A nanobody against a Bacteroidota lipoprotein

The starting design was a 114-residue nanobody that sat against a patch made mostly of β-strands on its target, a lipoprotein from Bacteroidota. All structures and binding effects described here were predicted by computation, and none was measured.

Target sequence: MYQTFTNKLTKLFLLVLSVFALVSCEPASEYAEDASESGGFYATDINGTWKETKTGLVIRISGVTSSTSGTGVLTNAGTAFPSAAVGGTPLTVIEHQSGGYWDAYNNTYYTNGTWGQTKVVGLAMNDAKTEFRIGTAVYKKQ

Starting nanobody: QVQLVESGGGLVQAEGSLRLSCLVSGDIFSDYDMGWYRQAPGKQREFVARIWTDGGTVYADSVRGRFTISKDNSKKTLYLQMGSLQPEDTAVYYCRLDAPRKYWGQGTQVTVSS

A model of the two together, with the target as the first chain:
């Protein structure tokens, strides 16, 4: 049992090293993450913490991949929401479209303490990946 | 009840121009953002251009400087002026209106011959 398990780990380790040696002989770009790349962007580029410049609100976006949608959680309400809204989801179903574009459902916080979906919005990232905008609202990477 | 109908597609020579139109039925045209998307054979649908309700615009890098998105609120029509067309612009072009749900048109074919 123990010796058989150790031998399997040793063979797996040697196989991984052999694959690395073969890949190092090829250009790295052949095996790049191009499957998720679109126009110099990866779907995962939108994940992170972003601050809207006018209101100071902060959203943490997570879970976006080339095959999965993500969520934006309000971590600081700024002047856009009451503080009770922190922890809610102003952006849901965040999905990569192509290039530097994602879309999402926009949600707002009502005075009765609930969130409601208002519209679909587009998130347009700049080439430097330092900010994205929704219309005139600019969100800077933190 | 909301319908989007594209028109203006067709066959055009390389370096040519086309203007696509998207007519929106219903009263929601000016209330929501709109955009153009395209899908080439064997590829995933990709973003082309977006116009926000405040008039701001953004373009995919591949079309910037060649394509212009605009709208006419009185005609409830979204436009895409396409210039300097190349064979790689060949695709079905879709308009989309982004209300609480996504409304798509049926698409219009653009074919650019070399």
């Amino acid at each position: 049992m123990y010796q058989t398990f150790t031998n399997k780990l040793t063979k797996l380790f040697l196989l991984v090293l052999s694959v690395f040696a073969l890949v190092s002989c090829e250009p790295a770009s052949e095996y790049a993450e191009d499957a998720s790349e679109s126009g110099g962007f990866y779907a995962t580029d939108i994940n992170g913490t972003w601050k809207e410049t006018k209101t100071g609100l902060v959203i943490r976006i997570s879970g976006v991949t080339s095959s999965t949608s993500g969520t934006g959680v309000l971590t600081n309400a700024g002047t856009a929401f009451p503080s009770a809204a922190v922890g809610g989801t102003p952006l849901t179903v965040i999905e990569h479209q192509s290039g530097g574009y994602w879309d999402a459902y926009n949600n707002t916080y009502y005075t009765n303490g609930t969130w409601g979906q208002t519209k679909v919005v587009g998130l347009a990232m700049n080439d430097a990946k330092t900010e994205f905008r929704i219309g005139t609202a600019v969100y800077k990477k933190q | 009840q909301v319908q989007l109908v594209e028109s203006g597609g067709g066959l055009v020579q390389a370096e040519g121009s086309l203007r696509l139109s998207c007519l929106v039925s219903g009263d929601i045209f000016s209330d929501y953002d709109m955009g153009w998307y395209r899908q080439a054979p064997g590829k995933q649908r990709e973003f082309v251009a977006r116009i926000w309700t405040d008039g701001g615009t953004v373009y995919a890098d591949s079309v910037r400087g060649r394509f212009t998105i605009s709208k006419d609120n009185s005609k409830k029509t979204l436009y895409l002026q396409m210039g300097s067309l190349q064979p790689e612009d060949t695709a079905v072009y879709y308009c989309r209106l982004d209300a609480p749900r996504k409304y798509w048109g049926q698409g219009t074919q653009v074919t650019v011959s070399s």

Residues are numbered sequentially along each chain, not by an antibody scheme. In the binder's CDR3, Ala99 made a backbone-to-backbone hydrogen bond with target Val120, Asp98 and Pro100 lay along the same strand, and Arg96 and Lys102 met acidic side chains. In CDR2, Arg50 rested on target Val121 and Gly122, Trp52 covered Arg133 to Gly135, and Val58 touched Tyr101 and Ala124. Tyr32 of CDR1 leaned on target Lys119. From the framework, Phe47 contacted target Ser98 and Tyr101, while Asp61 sat near the like charge of target Asp127.

The first step, D98S in CDR3, came out far behind the start in the prediction. Asp98 had rested against target Val120, and with serine the nanobody could no longer be placed reliably. The aspartate had no salt bridge to the target, so its contacts did not readily explain so large a loss.

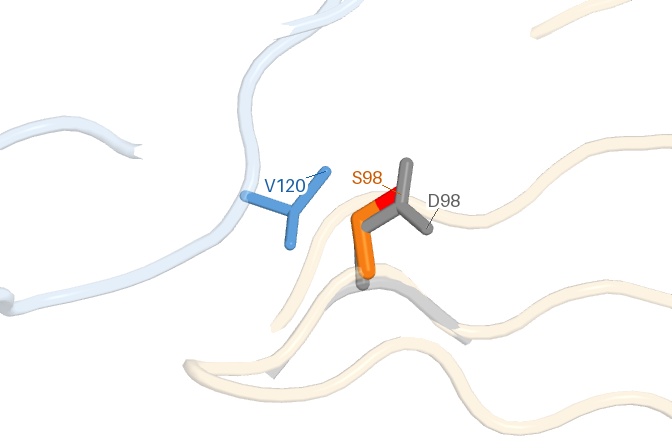
D98S overlaid on the earlier pose beside target Val120, with the old side chain gray, the new one orange and the target blue. Here and below, any dashes link polar atoms that lie close in one sampled model; a bond that most other predictions lack is treated as absent in the text.

K102R, also in CDR3, was predicted to diminish binding sharply. Lys102 had formed salt bridges with target Glu95 and Asp103 while lying against Val120, and the arginine variant had no dependable pose. Since the charge was preserved, the broader guanidinium group may have fitted poorly where the slimmer lysine had served.

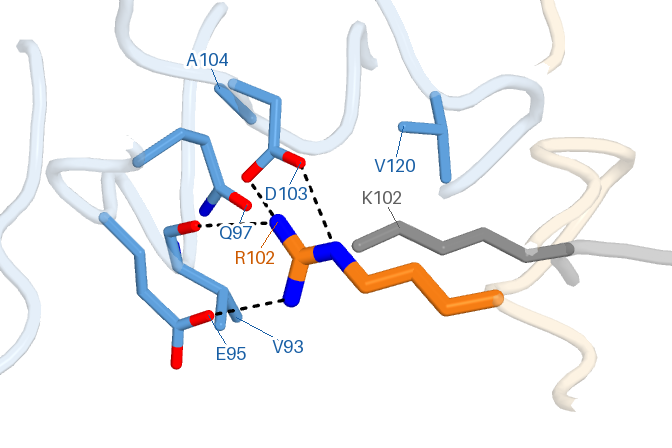
K102R among target residues including Glu95, Gln97, Asp103 and Val120.

R50F in CDR2 gave a far better predicted binder and became the running best. Where arginine had lain on target Val121 and Gly122, phenylalanine lay on Tyr101 and Gly122, and the pose shifted. Binder Trp52 gained a hydrogen bond to the Gly122 backbone, Phe47 traded its backbone hydrogen bond to target Ser98 for packing, and Thr57 lost its backbone hydrogen bond to target Arg133. A tyrosine ring beside a glycine offers a flat, uncharged surface, which probably suited an aromatic ring better than a flexible cation.

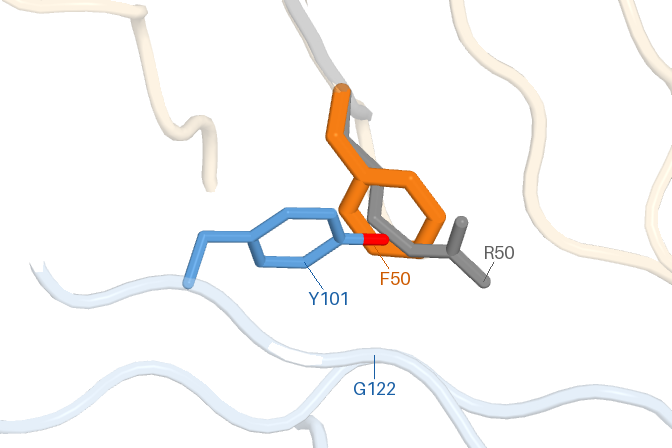
R50F with target Tyr101 and Gly122, the old binder superimposed on the new pose.

With Phe50 carried forward, A99V greatly reduced predicted binding. Ala99 had paired its backbone with that of target Val120, and the valine variant found no convincing placement. Such a bond needs the main chains close together, and a branched side chain may have obstructed their approach.

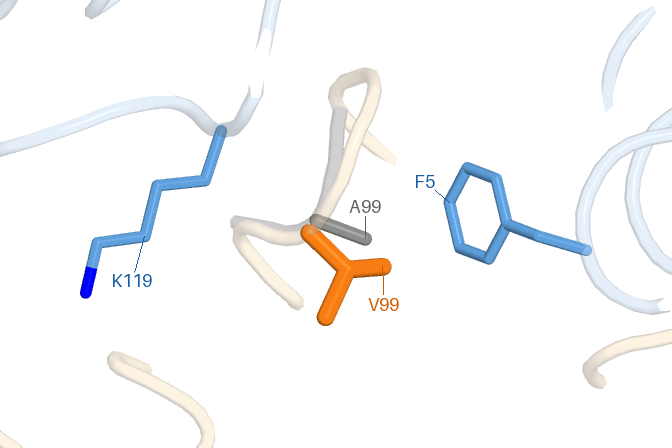
A99V overlaid on the earlier pose, near target Phe5 and Lys119.

D54F in CDR2 was expected to reduce affinity severely. In the running best, Asp54 hydrogen-bonded to the backbone of Thr136 in a target loop. A phenyl ring cannot replace that bond and needs more room, either of which could explain why the modelled pose became uncertain.

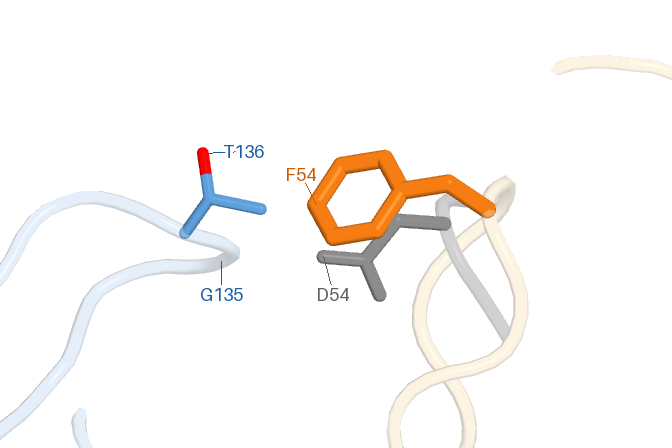
D54F beside target Gly135 and Thr136.

Y103G, at the end of CDR3, fell far behind the running best in the prediction. Binder Tyr103 had made no persistent contact with the target, so lost contacts did not explain why the variant lacked a reliable pose. The tyrosine may have supported the base of CDR3, which glycine would leave more mobile.

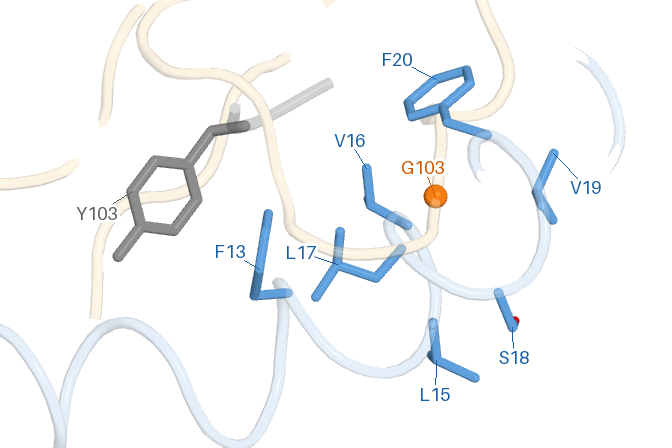
Y103G overlaid on the earlier pose, with target Phe13 and Leu15 through Phe20.

A99I made a much poorer predicted binder. Alanine's backbone pairing with target Val120 gave way to a complex with no well-defined arrangement. Isoleucine, like valine, branches right next to the main chain, which strengthened the suspicion that space here was tight.

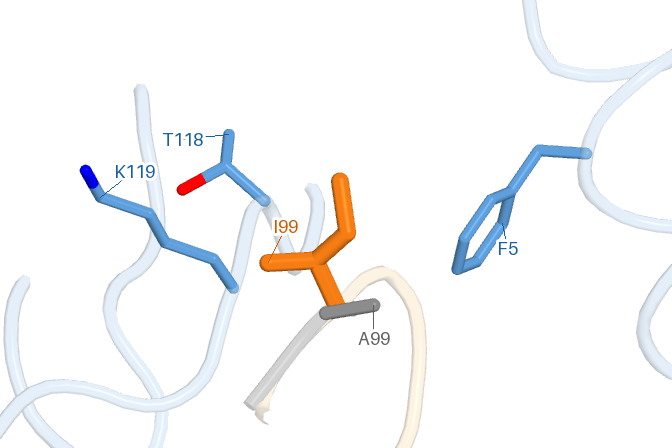
A99I overlaid on the earlier pose, near target Phe5, Thr118 and Lys119.

A99G improved predicted binding and joined Phe50 in the running best. Gly99 kept the backbone hydrogen bond with target Val120, although binder Phe47 lost its packing against Ser98 and binder Pro100 its packing against Thr118. No new contact accounted for the gain. Removing the methyl group may have relieved crowding or let the loop adopt a more comfortable conformation, consistent with the valine and isoleucine results.

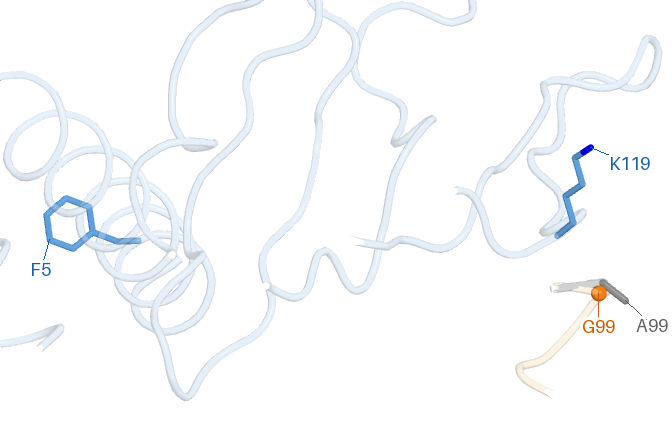
A99G with target Phe5 and Lys119.

T57S in CDR2 left predicted binding essentially unchanged, and threonine was retained. Since the earlier shift in pose, Thr57 had had no lasting contact with the target, and serine made none either. Exchanging one small hydroxyl-bearing residue for another apparently mattered little there.

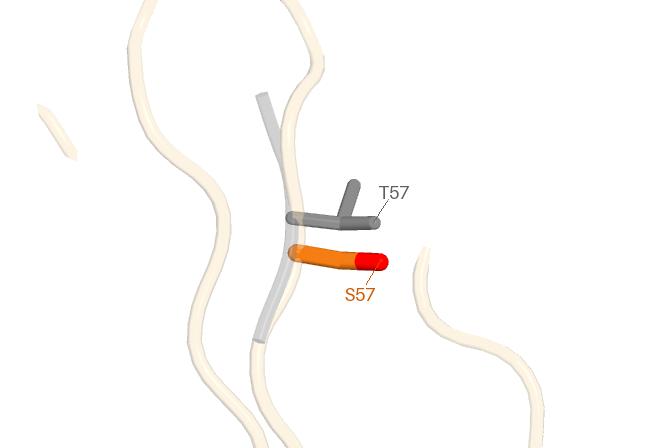
T57S, with no target residue near enough to be drawn.

Y32E in CDR1 was predicted to diminish binding greatly. Tyr32 had packed against target Lys119, and glutamate formed a salt bridge with it instead. Elsewhere, binder Tyr37 gained a hydrogen bond to target Gln97 and Phe47 again touched target Ser98, but the hydrogen bonds from binder Trp52 to Gly122 and from binder Pro100 to Gln117 disappeared. A salt bridge competes with water, and this one seemingly could not repay the loss of the ring's packing and those bonds.

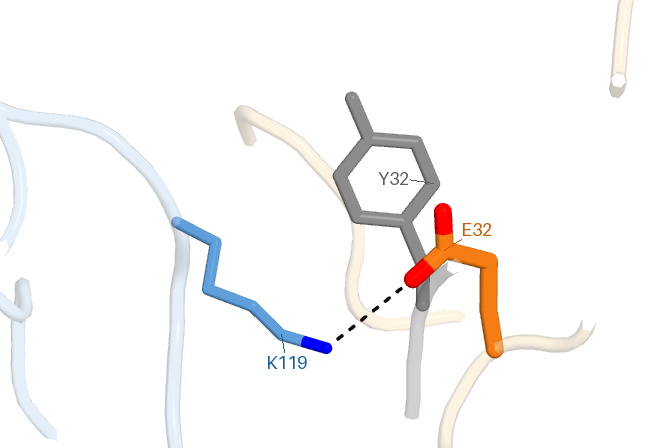
Y32E beside target Lys119.

With W52Y in CDR2, the design came out far behind in the prediction. Trp52 had spread across target Gly122, Ala124, Arg133, Ile134 and Gly135 and hydrogen-bonded to the Gly122 backbone, whereas tyrosine reached only Gly135. Binder Phe50 also lost contact with Gly122, and Pro100 lost its bond to target Gln117. Aromatic character alone was evidently insufficient, and the indole's breadth and NH donor probably both mattered.

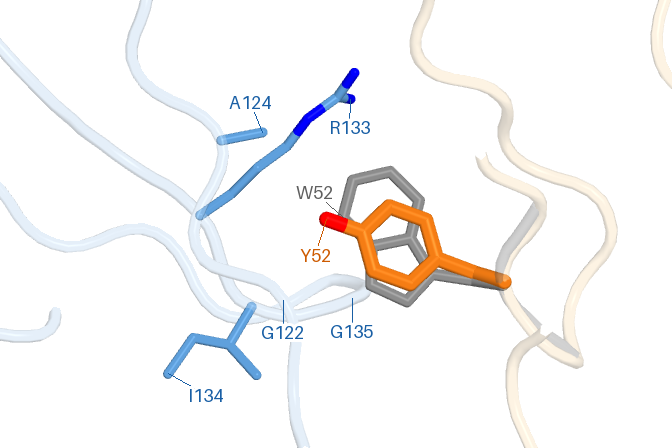
W52Y with target Gly122, Ala124 and Arg133 through Gly135, the old binder superimposed on the new pose.

Predicted binding dropped steeply with G99Y. Glycine had paired with the backbone of target Val120, while the tyrosine variant could not be positioned with confidence. Tyrosine is not β-branched, so the difficulty at this position looked like one of bulk in general.

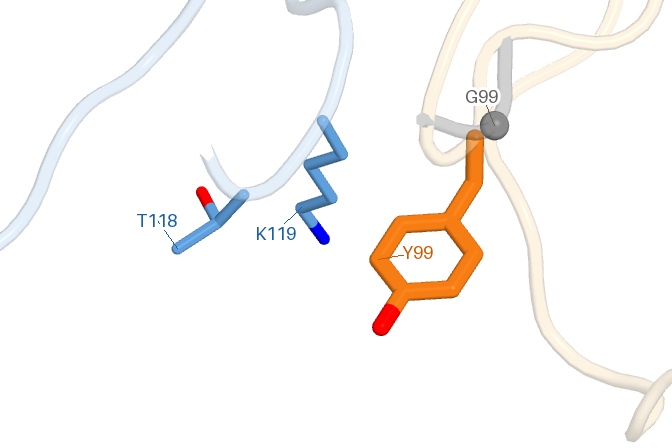
G99Y overlaid on the earlier pose, beside target Thr118 and Lys119.

P100S in CDR3 was expected to reduce affinity by a wide margin. Pro100 had hydrogen-bonded through its backbone to target Gln117, and no trustworthy pose emerged with serine. Serine has the same backbone carbonyl, so the likelier loss was proline's rigidity, perhaps especially useful next to the flexible Gly99.

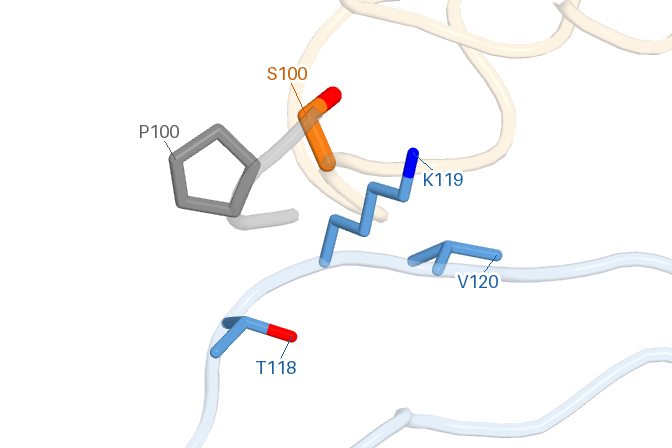
P100S overlaid on the earlier pose, with target Thr118, Lys119 and Val120.

R96M, at the start of CDR3, produced a far poorer predicted binder. Arg96 had made a salt bridge with target Asp103, and the methionine variant had no settled binding mode. Methionine retains much of the length but none of the charge, which suggested that the charge was what counted.

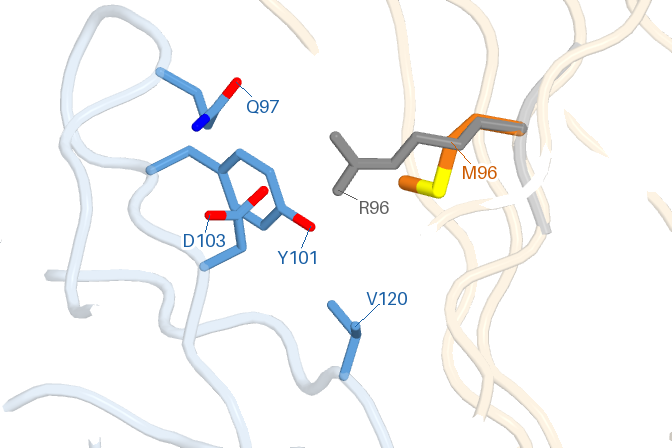
R96M overlaid on the earlier pose, among target Gln97, Tyr101, Asp103 and Val120.

F50R, which restored the original CDR2 residue while keeping Gly99, strongly reduced predicted binding. It removed the ring that had lain on target Tyr101 and Gly122, and the nanobody's placement became unreliable. Phenylalanine was thus favored over arginine whether position 99 held alanine or glycine.

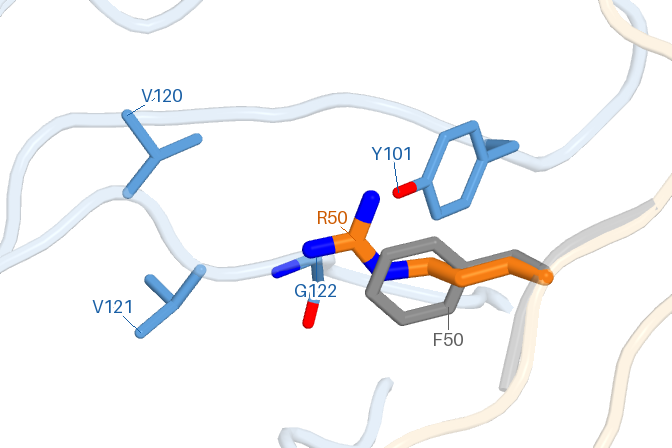
F50R overlaid on the earlier pose, with target Tyr101 and Val120 through Gly122.

The best design overall carried R50F and A99G. It came out far ahead of the start in the prediction, with a confidently modelled interface, and R50F had brought the larger gain.

Final nanobody: QVQLVESGGGLVQAEGSLRLSCLVSGDIFSDYDMGWYRQAPGKQREFVAFIWTDGGTVYADSVRGRFTISKDNSKKTLYLQMGSLQPEDTAVYYCRLDGPRKYWGQGTQVTVSS

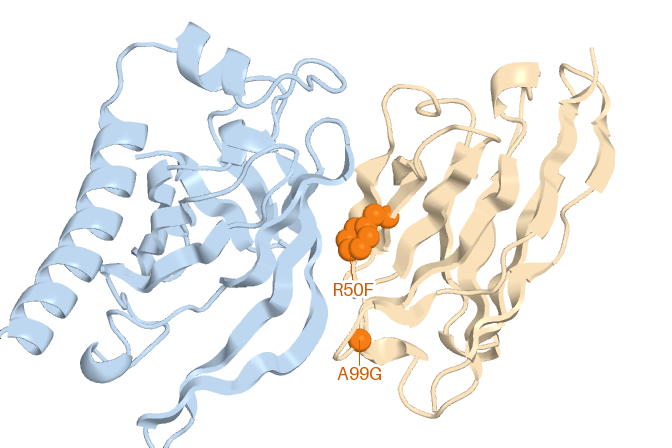
The whole final complex, with the target pale blue, the binder pale orange and the changes from the start, R50F and A99G, as orange spheres.

Against this target, the predictions favored aromatic packing from CDR2 together with a closely fitted CDR3. In CDR2, that meant phenylalanine at position 50 over target Tyr101 and Gly122, tryptophan at 52 spanning Gly122, Ala124 and Arg133 to Gly135, and aspartate at 54 to meet the Thr136 backbone. In CDR3, they favored a minimal residue at 99, preferably glycine, for backbone pairing with target Val120, flanked by Asp98 and Pro100. Arginine at 96 and lysine at 102 complemented the target's acidic Glu95 and Asp103, and tyrosine was preferred at 32, against target Lys119.

The predictions argued against bulk at binder positions 99 and 54, arginine at 50, loss of charge at 96, serine at 98 or 100, glycine at 103, and trading the ring at 32 for a salt bridge. Even the conservative K102R and W52Y were costly in the models, and the only neutral substitution was at position 57, which by then had no steady contact with the target.